# Editing an antibody against the DNA-binding protein HU-beta

The target is HU-beta, a bacterial DNA-binding protein from the Terrabacteria group, and the binder is an antibody Fv. None of these antibodies has been made or assayed, so every structure and binding outcome is a prediction.

Target: MNQRELAWQVAKQLDYNKADVEEIIDCFLRNITTAMAAGEKVRLVGFGIFETHNRAGREGRNPQTGEKIFIPETKTPAFIAGRVLKDAVKHTPQTETPPLS

Starting design: VH: DVQLQESGPSLVKPSQTLSLTCSVTGDSINTGSWSWIRKFPGNRLEYMGYVYYDGETFYNPSLKSRISITRDTSKNQYYLDLNSVTTEDTATYYCANGRHPYWGQGTLVTVSA VL: DIVLTQSPATLSVTPGNSVSLSCRASQSVFSLFHWYQQKSHESPRLLIKAASTLMSGIPSRFSGSGSGTDFTLSINSVETEDFGMYFCQQYLTPPKTFGGGTKLEIK

Predicted starting complex, target first:
């Protein structure tokens, strides 16, 4: 299921136009990206938390020259699933075998 | 303002097909979803299914191969066909729009020999 | 199918008093849940969408609360036009399902 298919399912559940829900979902995801890029957490009650994890800066070496270099701090996006989502996934009997279509 | 009006027979014999029309005024059936819902004696409501503006349908599994919902966009109408009816299909039938939750006034259909 | 159980089946009240109507779902529907009113000889009318959002044109004496499996419709100071049937509906899992209704009647 891709983003468009999910949007269409939501549109049918709520009796909205597919295009309107596509725009809403795209905007929703863009706002999560913007918030995380600004260092904010996005907490979705009953679902999970979007946050960034830092990898500390460290000393390394240029592999071509052997000179000491500084490898700067990096940020990695992460999602921490909530209990409701974790419990729902536990009861999934089997993952579908790719590429089944 | 949007109005939905059911029309069709009030009496159908067992084993026949129940056929109803919903006429829509004040809005186009080329947007949103267009549903059929029925209310049995004793006030139980059942969501029967819908046709979506792109022609896609959903049918309640309890009605499976008996139900068909179709539309005619040139007349701004959509339709219910329920095959092989029994007395258990006696109910008030409503058409409804989901985007602006407008309902028709309902039409009582009695299935009796 | 998700079963919705409404209680009580009938609620008798004197106008001016406040009441609460209950609906319980057989599994969580989160807040994907509606309340409808149906008066005699009328079609159903949506009162509360998404568990707690009052529809435009509905008097403020109506309110909805709850999430998950337990939902409440409250009517503060019941008026004579409020008598009739009240139905809950879930729209999370197809098919959409309704509760059996609560009849609100004059005491």
């Amino acid at each position: 299921m891709n983003q468009r298919e999910l949007a269409w399912q939501v549109a049918k559940q709520l009796d909205y136009n597919k295009a309107d829900v596509e725009e809403i979902i795209d905007c929703f995801l863009r706002n999560i990206t913007t918030a995380m890029a600004a260092g904010e957490k996005v907490r979705l009650v009953g679902f999970g938390i979007f946050e960034t994890h830092n990898r500390a800066g460290r000393e390394g070496r240029n592999p071509q020259t052997g000179e000491k270099i500084f490898i700067p701090e990096t940020k990695t996006p992460a999602f921490i699933a909530g209990r409701v989502l974790k419990d729902a996934v536990k009861h999934t009997p089997q993952t579908e075998t790719p590429p089944l279509s | 303002d949007v109005q939905l009006q059911e029309s069709g027979p009030s009496l159908v014999k067992p084993s026949q097909t129940l056929s109803l029309t919903c006429s829509v005024t004040g809005d186009s059936i080329n947007t949103g979803s267009w549903s059929w819902i029925r209310k049995f004696p004793g006030n139980r409501l059942e969501y029967m299914g819908y046709v979506y503006y792109d022609g896609e349908t959903f049918y309640n599994p309890s009605l499976k191969s008996r139900i068909s919902i179709t539309r005619d966009t040139s007349k701004n109408q959509y339709y219910l066909d329920l095959n092989s009816v029994t007395t258990e299909d006696t109910a008030t039938y409503y058409c409804a729009n989901g985007r602006h939750p407008y309902w028709g006034q309902g039409t009582l259909v009695t299935v009796s020999a | 199918d998700i079963v919705l159980t409404q209680s009580p089946a009938t609620l008798s009240v004197t106008p001016g008093n406040s009441v609460s109507l209950s609906c319980r779902a057989s599994q969580s529907v989160f807040s994907l849940f509606h309340w409808y009113q149906q008066k005699s000889h009328e079609s159903p009318r949506l009162l509360i969408k998404a568990a707690s959002t009052l529809m435009s044109g509905i008097p403020s004496r109506f309110s909805g609360s709850g999430s998950g499996t337990d939902f409440t419709l409250s009517i503060n100071s019941v008026e004579t036009e409020d008598f009739g049937m009240y139905f809950c509906q879930q729209y999370l899992t197809p098919p959409k399902t309704f509760g059996g209704g609560t009849k609100l009647e004059i005491k």

Numbering runs sequentially along each chain. Binder residues are marked VH or VL; unmarked residues belong to the target.

The starting design sits on K12 through K18, a loop and its flanking helix ends. VH D54 forms a salt bridge with K18, and VH E56 with both K12 and K18. VH Y52 rests against those lysines, and VH Y53 against N17. D15 pairs with VH S33 and VL K96, while VL Y91 covers L14.

Each variant is compared with its parent, the best design so far.

## VH G to H at position 98, VL F to I at position 30

What do an added ring in CDR-H3 and a lost ring in CDR-L1 do?

Result: The variant is predicted to bind worse. In the parent, VH G98 only grazes D15, and VL F30 grazes V84. The variant has no reliable pose, so contacts cannot explain the loss.

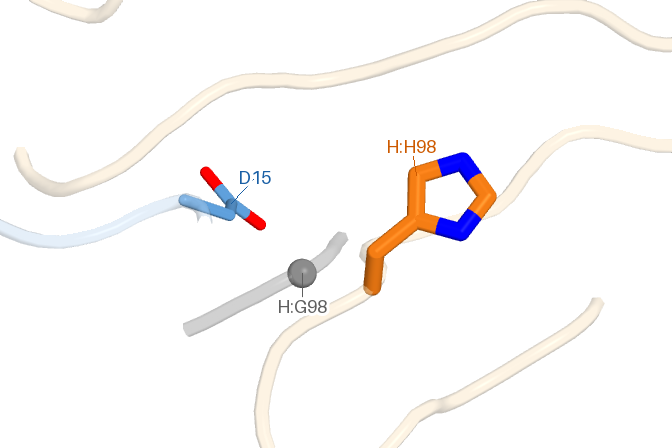
VH G to H at position 98 near D15, with the old side chain gray, the new one orange and target residues blue. Each close-up shows one of several predicted models, with close polar atoms joined by dashes; the discussion ignores those that don't recur across predictions.

## VH G to F at position 98, VL L to G at position 92

What if CDR-H3 gains a phenyl ring while CDR-L3 sheds a side chain?

Result: Predicted binding is better, and this becomes the parent. VH F98 reaches L14, plausibly burying greasy surface that glycine could not. VL G92 only brushes Q13, where leucine made a backbone hydrogen bond. Elsewhere, VH Y50 gains contact with K12, VH S33 with D15, and VL F30 with G46. The edits share the credit.

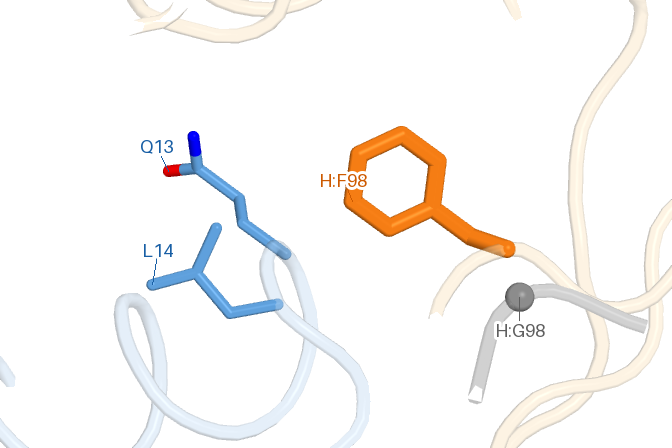
VH G to F at position 98 near Q13 and L14, with the old binder laid onto the new pose.

## VL Y to F at position 91

Does this CDR-L3 tyrosine need its hydroxyl?

Result: Without it, the design is predicted to bind worse. VL Y91 lies against L14, which phenylalanine should also suit, yet no dependable pose emerges. The contacts leave this unexplained.

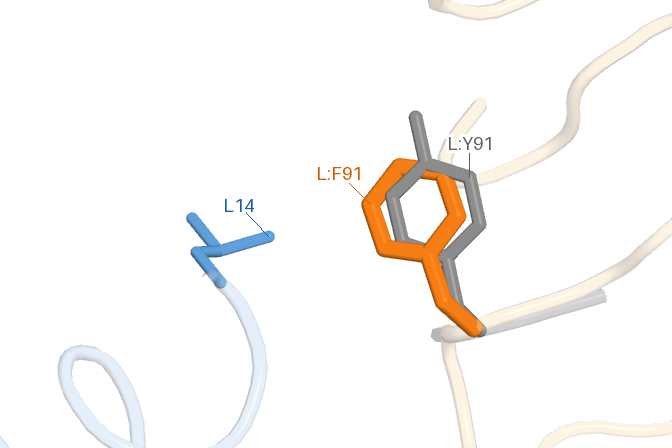
VL Y to F at position 91 near L14.

## VH R to N at position 99

Can a short, neutral amide replace arginine in CDR-H3?

Result: The variant is predicted to bind far worse, and its placement is uncertain. VH R99 lies along D15 and Y16. Its reach and positive charge probably suit that acidic and aromatic pair, and asparagine has neither.

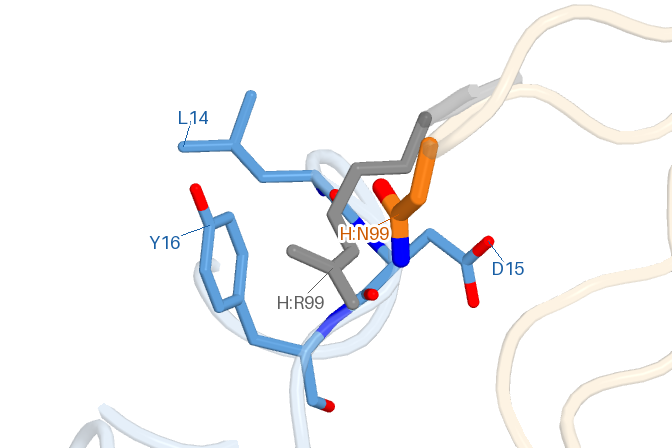
VH R to N at position 99 near L14, D15 and Y16, with the variant laid onto the parent's pose.

## VH S to F at position 33, VH Y to L at position 53, VL Y to I at position 91

What happens when three hydroxyl-bearing residues turn hydrophobic?

Result: Predicted binding is about the same, so the parent stays. The pose shifts, and VH F33 spreads across W8, A11, K12 and D15, without serine's backbone hydrogen bond. VH L53 still meets N17 but loses the bond to K18's backbone, and VL I91 only skims L14. VH Y52 trades the lysines for W8. Gains and losses seem to cancel.

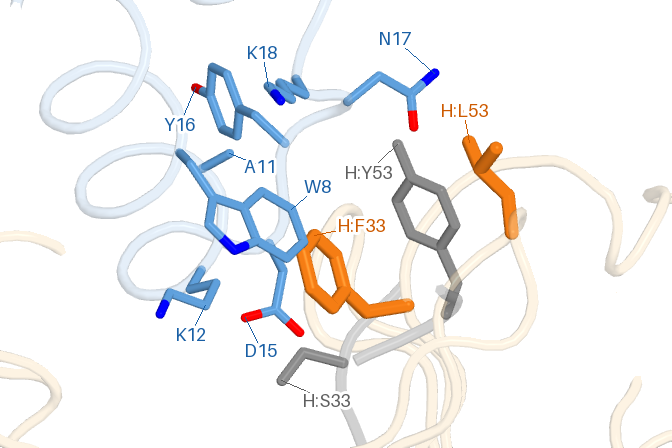
VH S to F at position 33 and Y to L at position 53, near W8, A11, K12 and D15 through K18.

## VH S to E at position 33, Y to L at position 50, R to K at position 99

How does an added acid fare alongside two like-for-like swaps?

Result: This combination is predicted to bind far worse, with no trustworthy pose. Glutamate may repel D15, which VH S33 bonds to. VH Y50's contact with K12 and VH R99's with D15 and Y16 are also at stake, so the cause is unresolved.

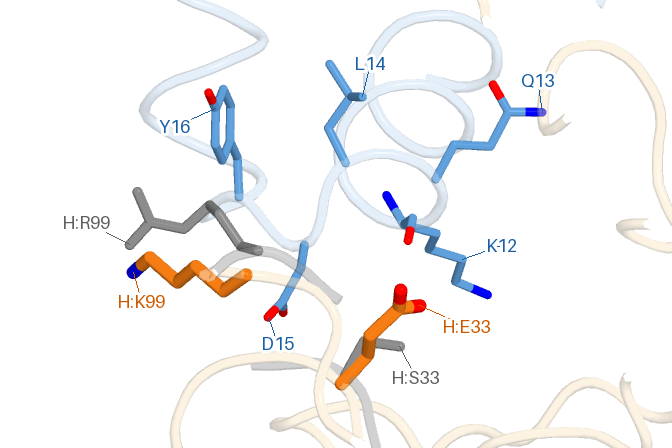
VH S to E at position 33 and R to K at position 99, near K12 through Y16.

## VH G to H at position 32

What does an imidazole ring do in CDR-H1?

Result: The variant is predicted to bind better and takes over as parent. Like glycine, VH H32 makes only glancing contact with D15 here, but VH Y53 gains a hydrogen bond to N17. The benefit may be indirect, through settling the neighboring loop.

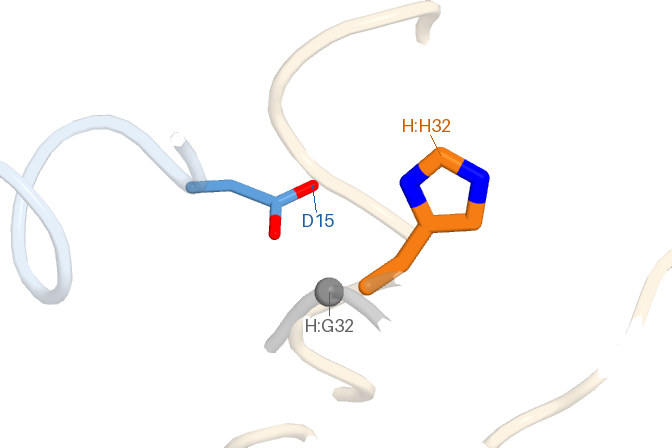
VH G to H at position 32 near D15.

## VH E to D at position 56, VL F to L at position 33, VL P to D at position 94

What comes of a shorter acid, a smaller hydrophobe and a new charge?

Result: Binding is predicted to be better, and all three edits carry forward. VH E56 bridged both lysines; VH D56 bridges only K12 and nestles against it, while VH D54 gains close contact with K18. One acid per lysine may fit more neatly, though no edit is isolated. VL position 33 has no lasting target contact either way. VL D94 only brushes Q13, where proline met both Q13 and P98.

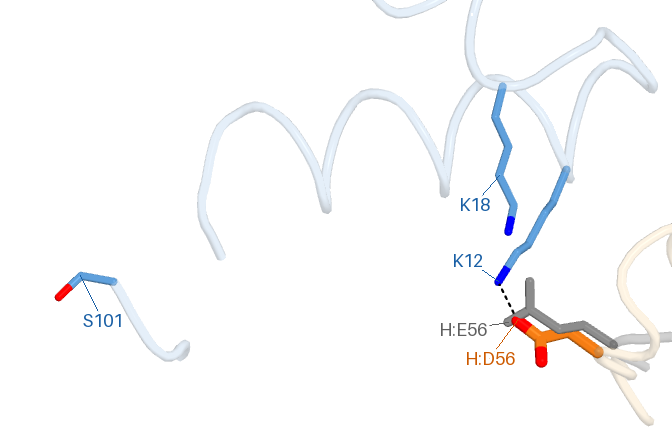
VH E to D at position 56, with K12, K18 and S101.

## VH H to L at position 32, S to T at position 33, N to Q at position 97

How do three swaps across CDR-H1 and CDR-H3 fare?

Result: The variant is predicted to bind worse. VH H32 now sits against D15, and leucine extends that contact to Y16. VH T33 adds hydrogen bonds to D15 and K12's backbone, while VH Q97 keeps asparagine's bond to D15. These richer contacts do not explain the decline.

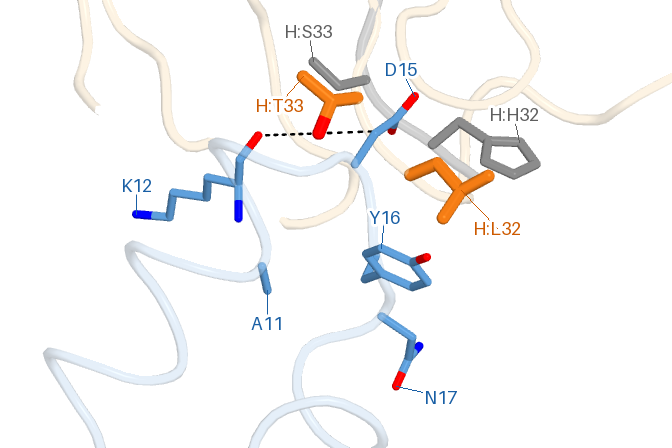
VH H to L at position 32 and S to T at position 33, near A11, K12, D15, Y16 and N17.

## VH Y to A at position 52, VH D to P at position 54, VL Y to M at position 91

What follows from replacing two tyrosines and an acid?

Result: Predicted binding is far worse, and no clear pose forms. The edits remove the VH Y52 ring from A11, K12 and K18, the VH D54 salt bridge to K18, and the VL Y91 ring from L14. Any of these could contribute.

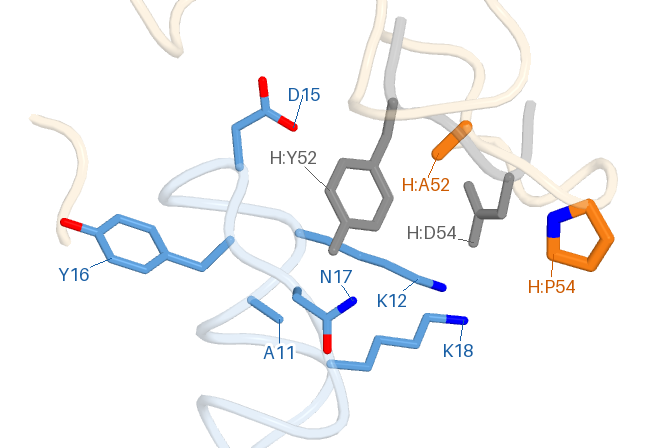
VH Y to A at position 52 and D to P at position 54, near A11, K12 and D15 through K18.

## VH N to R at position 97, R to S at position 99

Can the CDR-H3 arginine move two positions?

Result: The move is predicted to make binding worse. VH R97 finds no stable partner, whereas asparagine hydrogen-bonded to D15. VH S99 keeps contact with D15 but not Y16, and VH Y50 loses K12. Arginine's placement seems to matter, beyond its charge.

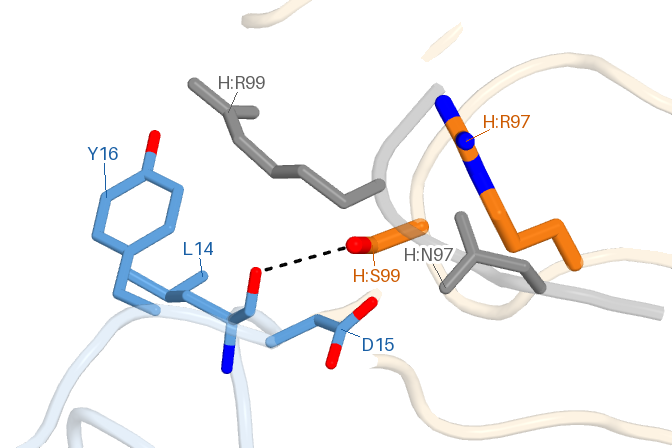
VH N to R at position 97 and R to S at position 99, near L14, D15 and Y16.

## VH H to Y at position 32, VH R to V at position 99, VL G to T at position 92

How do a larger ring and two branched side chains fit?

Result: The design is predicted to bind far worse and cannot be placed reliably. In the parent, VH H32 meets D15 and VL G92 makes a backbone hydrogen bond to Q13. Losing VH R99 from D15 and Y16 is a likely contributor, given its other replacements.

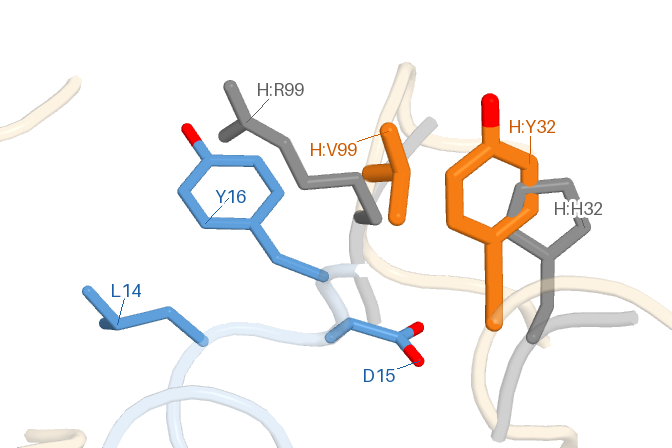
VH H to Y at position 32 and R to V at position 99, near L14, D15 and Y16.

## VH Y to A at position 52, VL D to Q at position 94

What if a CDR-H2 ring goes and a CDR-L3 acid becomes an amide?

Result: This pair is predicted to bind far worse. VH A52 retains K12 but loses A11, K18 and the hydrogen bond to Y16's backbone. VH Y53 switches to that backbone, abandoning N17 and K18. VL Q94 contacts Q13 more fully than aspartate did, so the missing ring is the likelier cause.

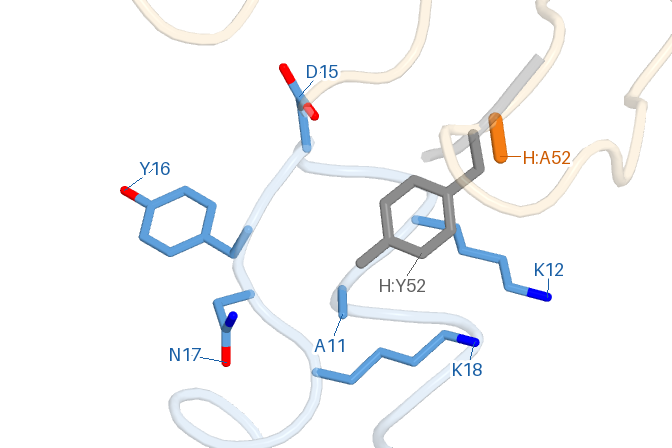
VH Y to A at position 52, near A11, K12 and D15 through K18.

## VH Y to F at position 50, VL S to L at position 28

What do greasier residues in CDR-H2 and CDR-L1 do?

Result: Predicted binding hardly changes, and the parent is kept. VH F50 rests on K12 as tyrosine did, suggesting the ring suffices. VL L28 reaches G46 and V84, where serine only grazed V84, but VH H32 loses contact with D15.

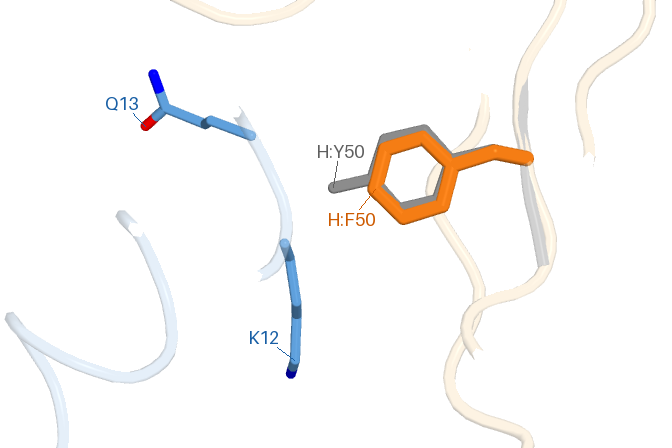
VH Y to F at position 50 near K12 and Q13.

## VH Y to D at position 53, VL G to L at position 92

How does another CDR-H2 acid fare with the original CDR-L3 leucine restored?

Result: The variant is predicted to bind far worse, without a convincing pose. Aspartate is probably too short to reproduce VH Y53's contact with N17 and its bonds to N17 and K18's backbone. Leucine might disturb VL G92's bond to Q13, though it made such a bond in the starting design.

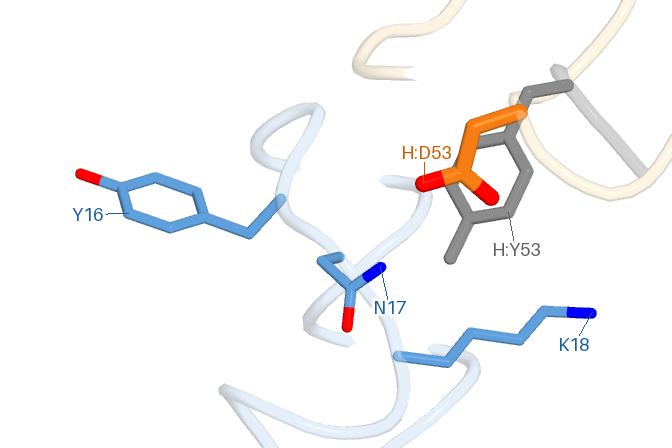
VH Y to D at position 53 near Y16, N17 and K18.

## What the predictions favor

The best design carries VH H32, D56 and F98 with VL L33, G92 and D94. It is predicted to bind far better than the start, with moderate confidence in the modelled interface.

Final design: VH: DVQLQESGPSLVKPSQTLSLTCSVTGDSINTHSWSWIRKFPGNRLEYMGYVYYDGDTFYNPSLKSRISITRDTSKNQYYLDLNSVTTEDTATYYCANFRHPYWGQGTLVTVSA VL: DIVLTQSPATLSVTPGNSVSLSCRASQSVFSLLHWYQQKSHESPRLLIKAASTLMSGIPSRFSGSGSGTDFTLSINSVETEDFGMYFCQQYGTDPKTFGGGTKLEIK

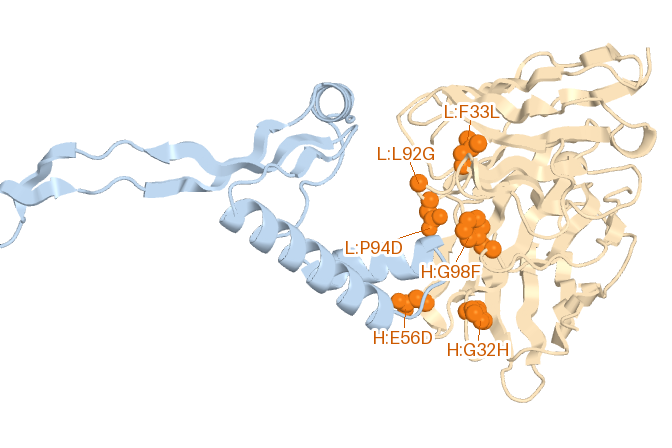
The final complex, with the target pale blue, the binder pale orange and side chains that differ from the start as orange spheres.

The predictions favor aromatics and acids around the target's lysines: tyrosines at VH 52 and 53, a ring at VH 50, and aspartates at VH 54 and 56 for K18 and K12. Around D15 they favor histidine at VH 32, small hydrogen-bonding residues at VH 33 and 97, and arginine at VH 99, which also reaches Y16. L14 suits the rings of VH F98 and VL Y91. Q13 takes hydrogen bonds from VL K96 and the VL G92 backbone, while VL F30 covers G46 and F47.

They argue against replacing VH R99, shrinking VH Y52 or removing VL Y91's hydroxyl. More tentatively, since these came with other edits, avoid acids at VH 33 or 53 and added bulk at VL 92. Extra contacts alone do not ensure better predicted binding.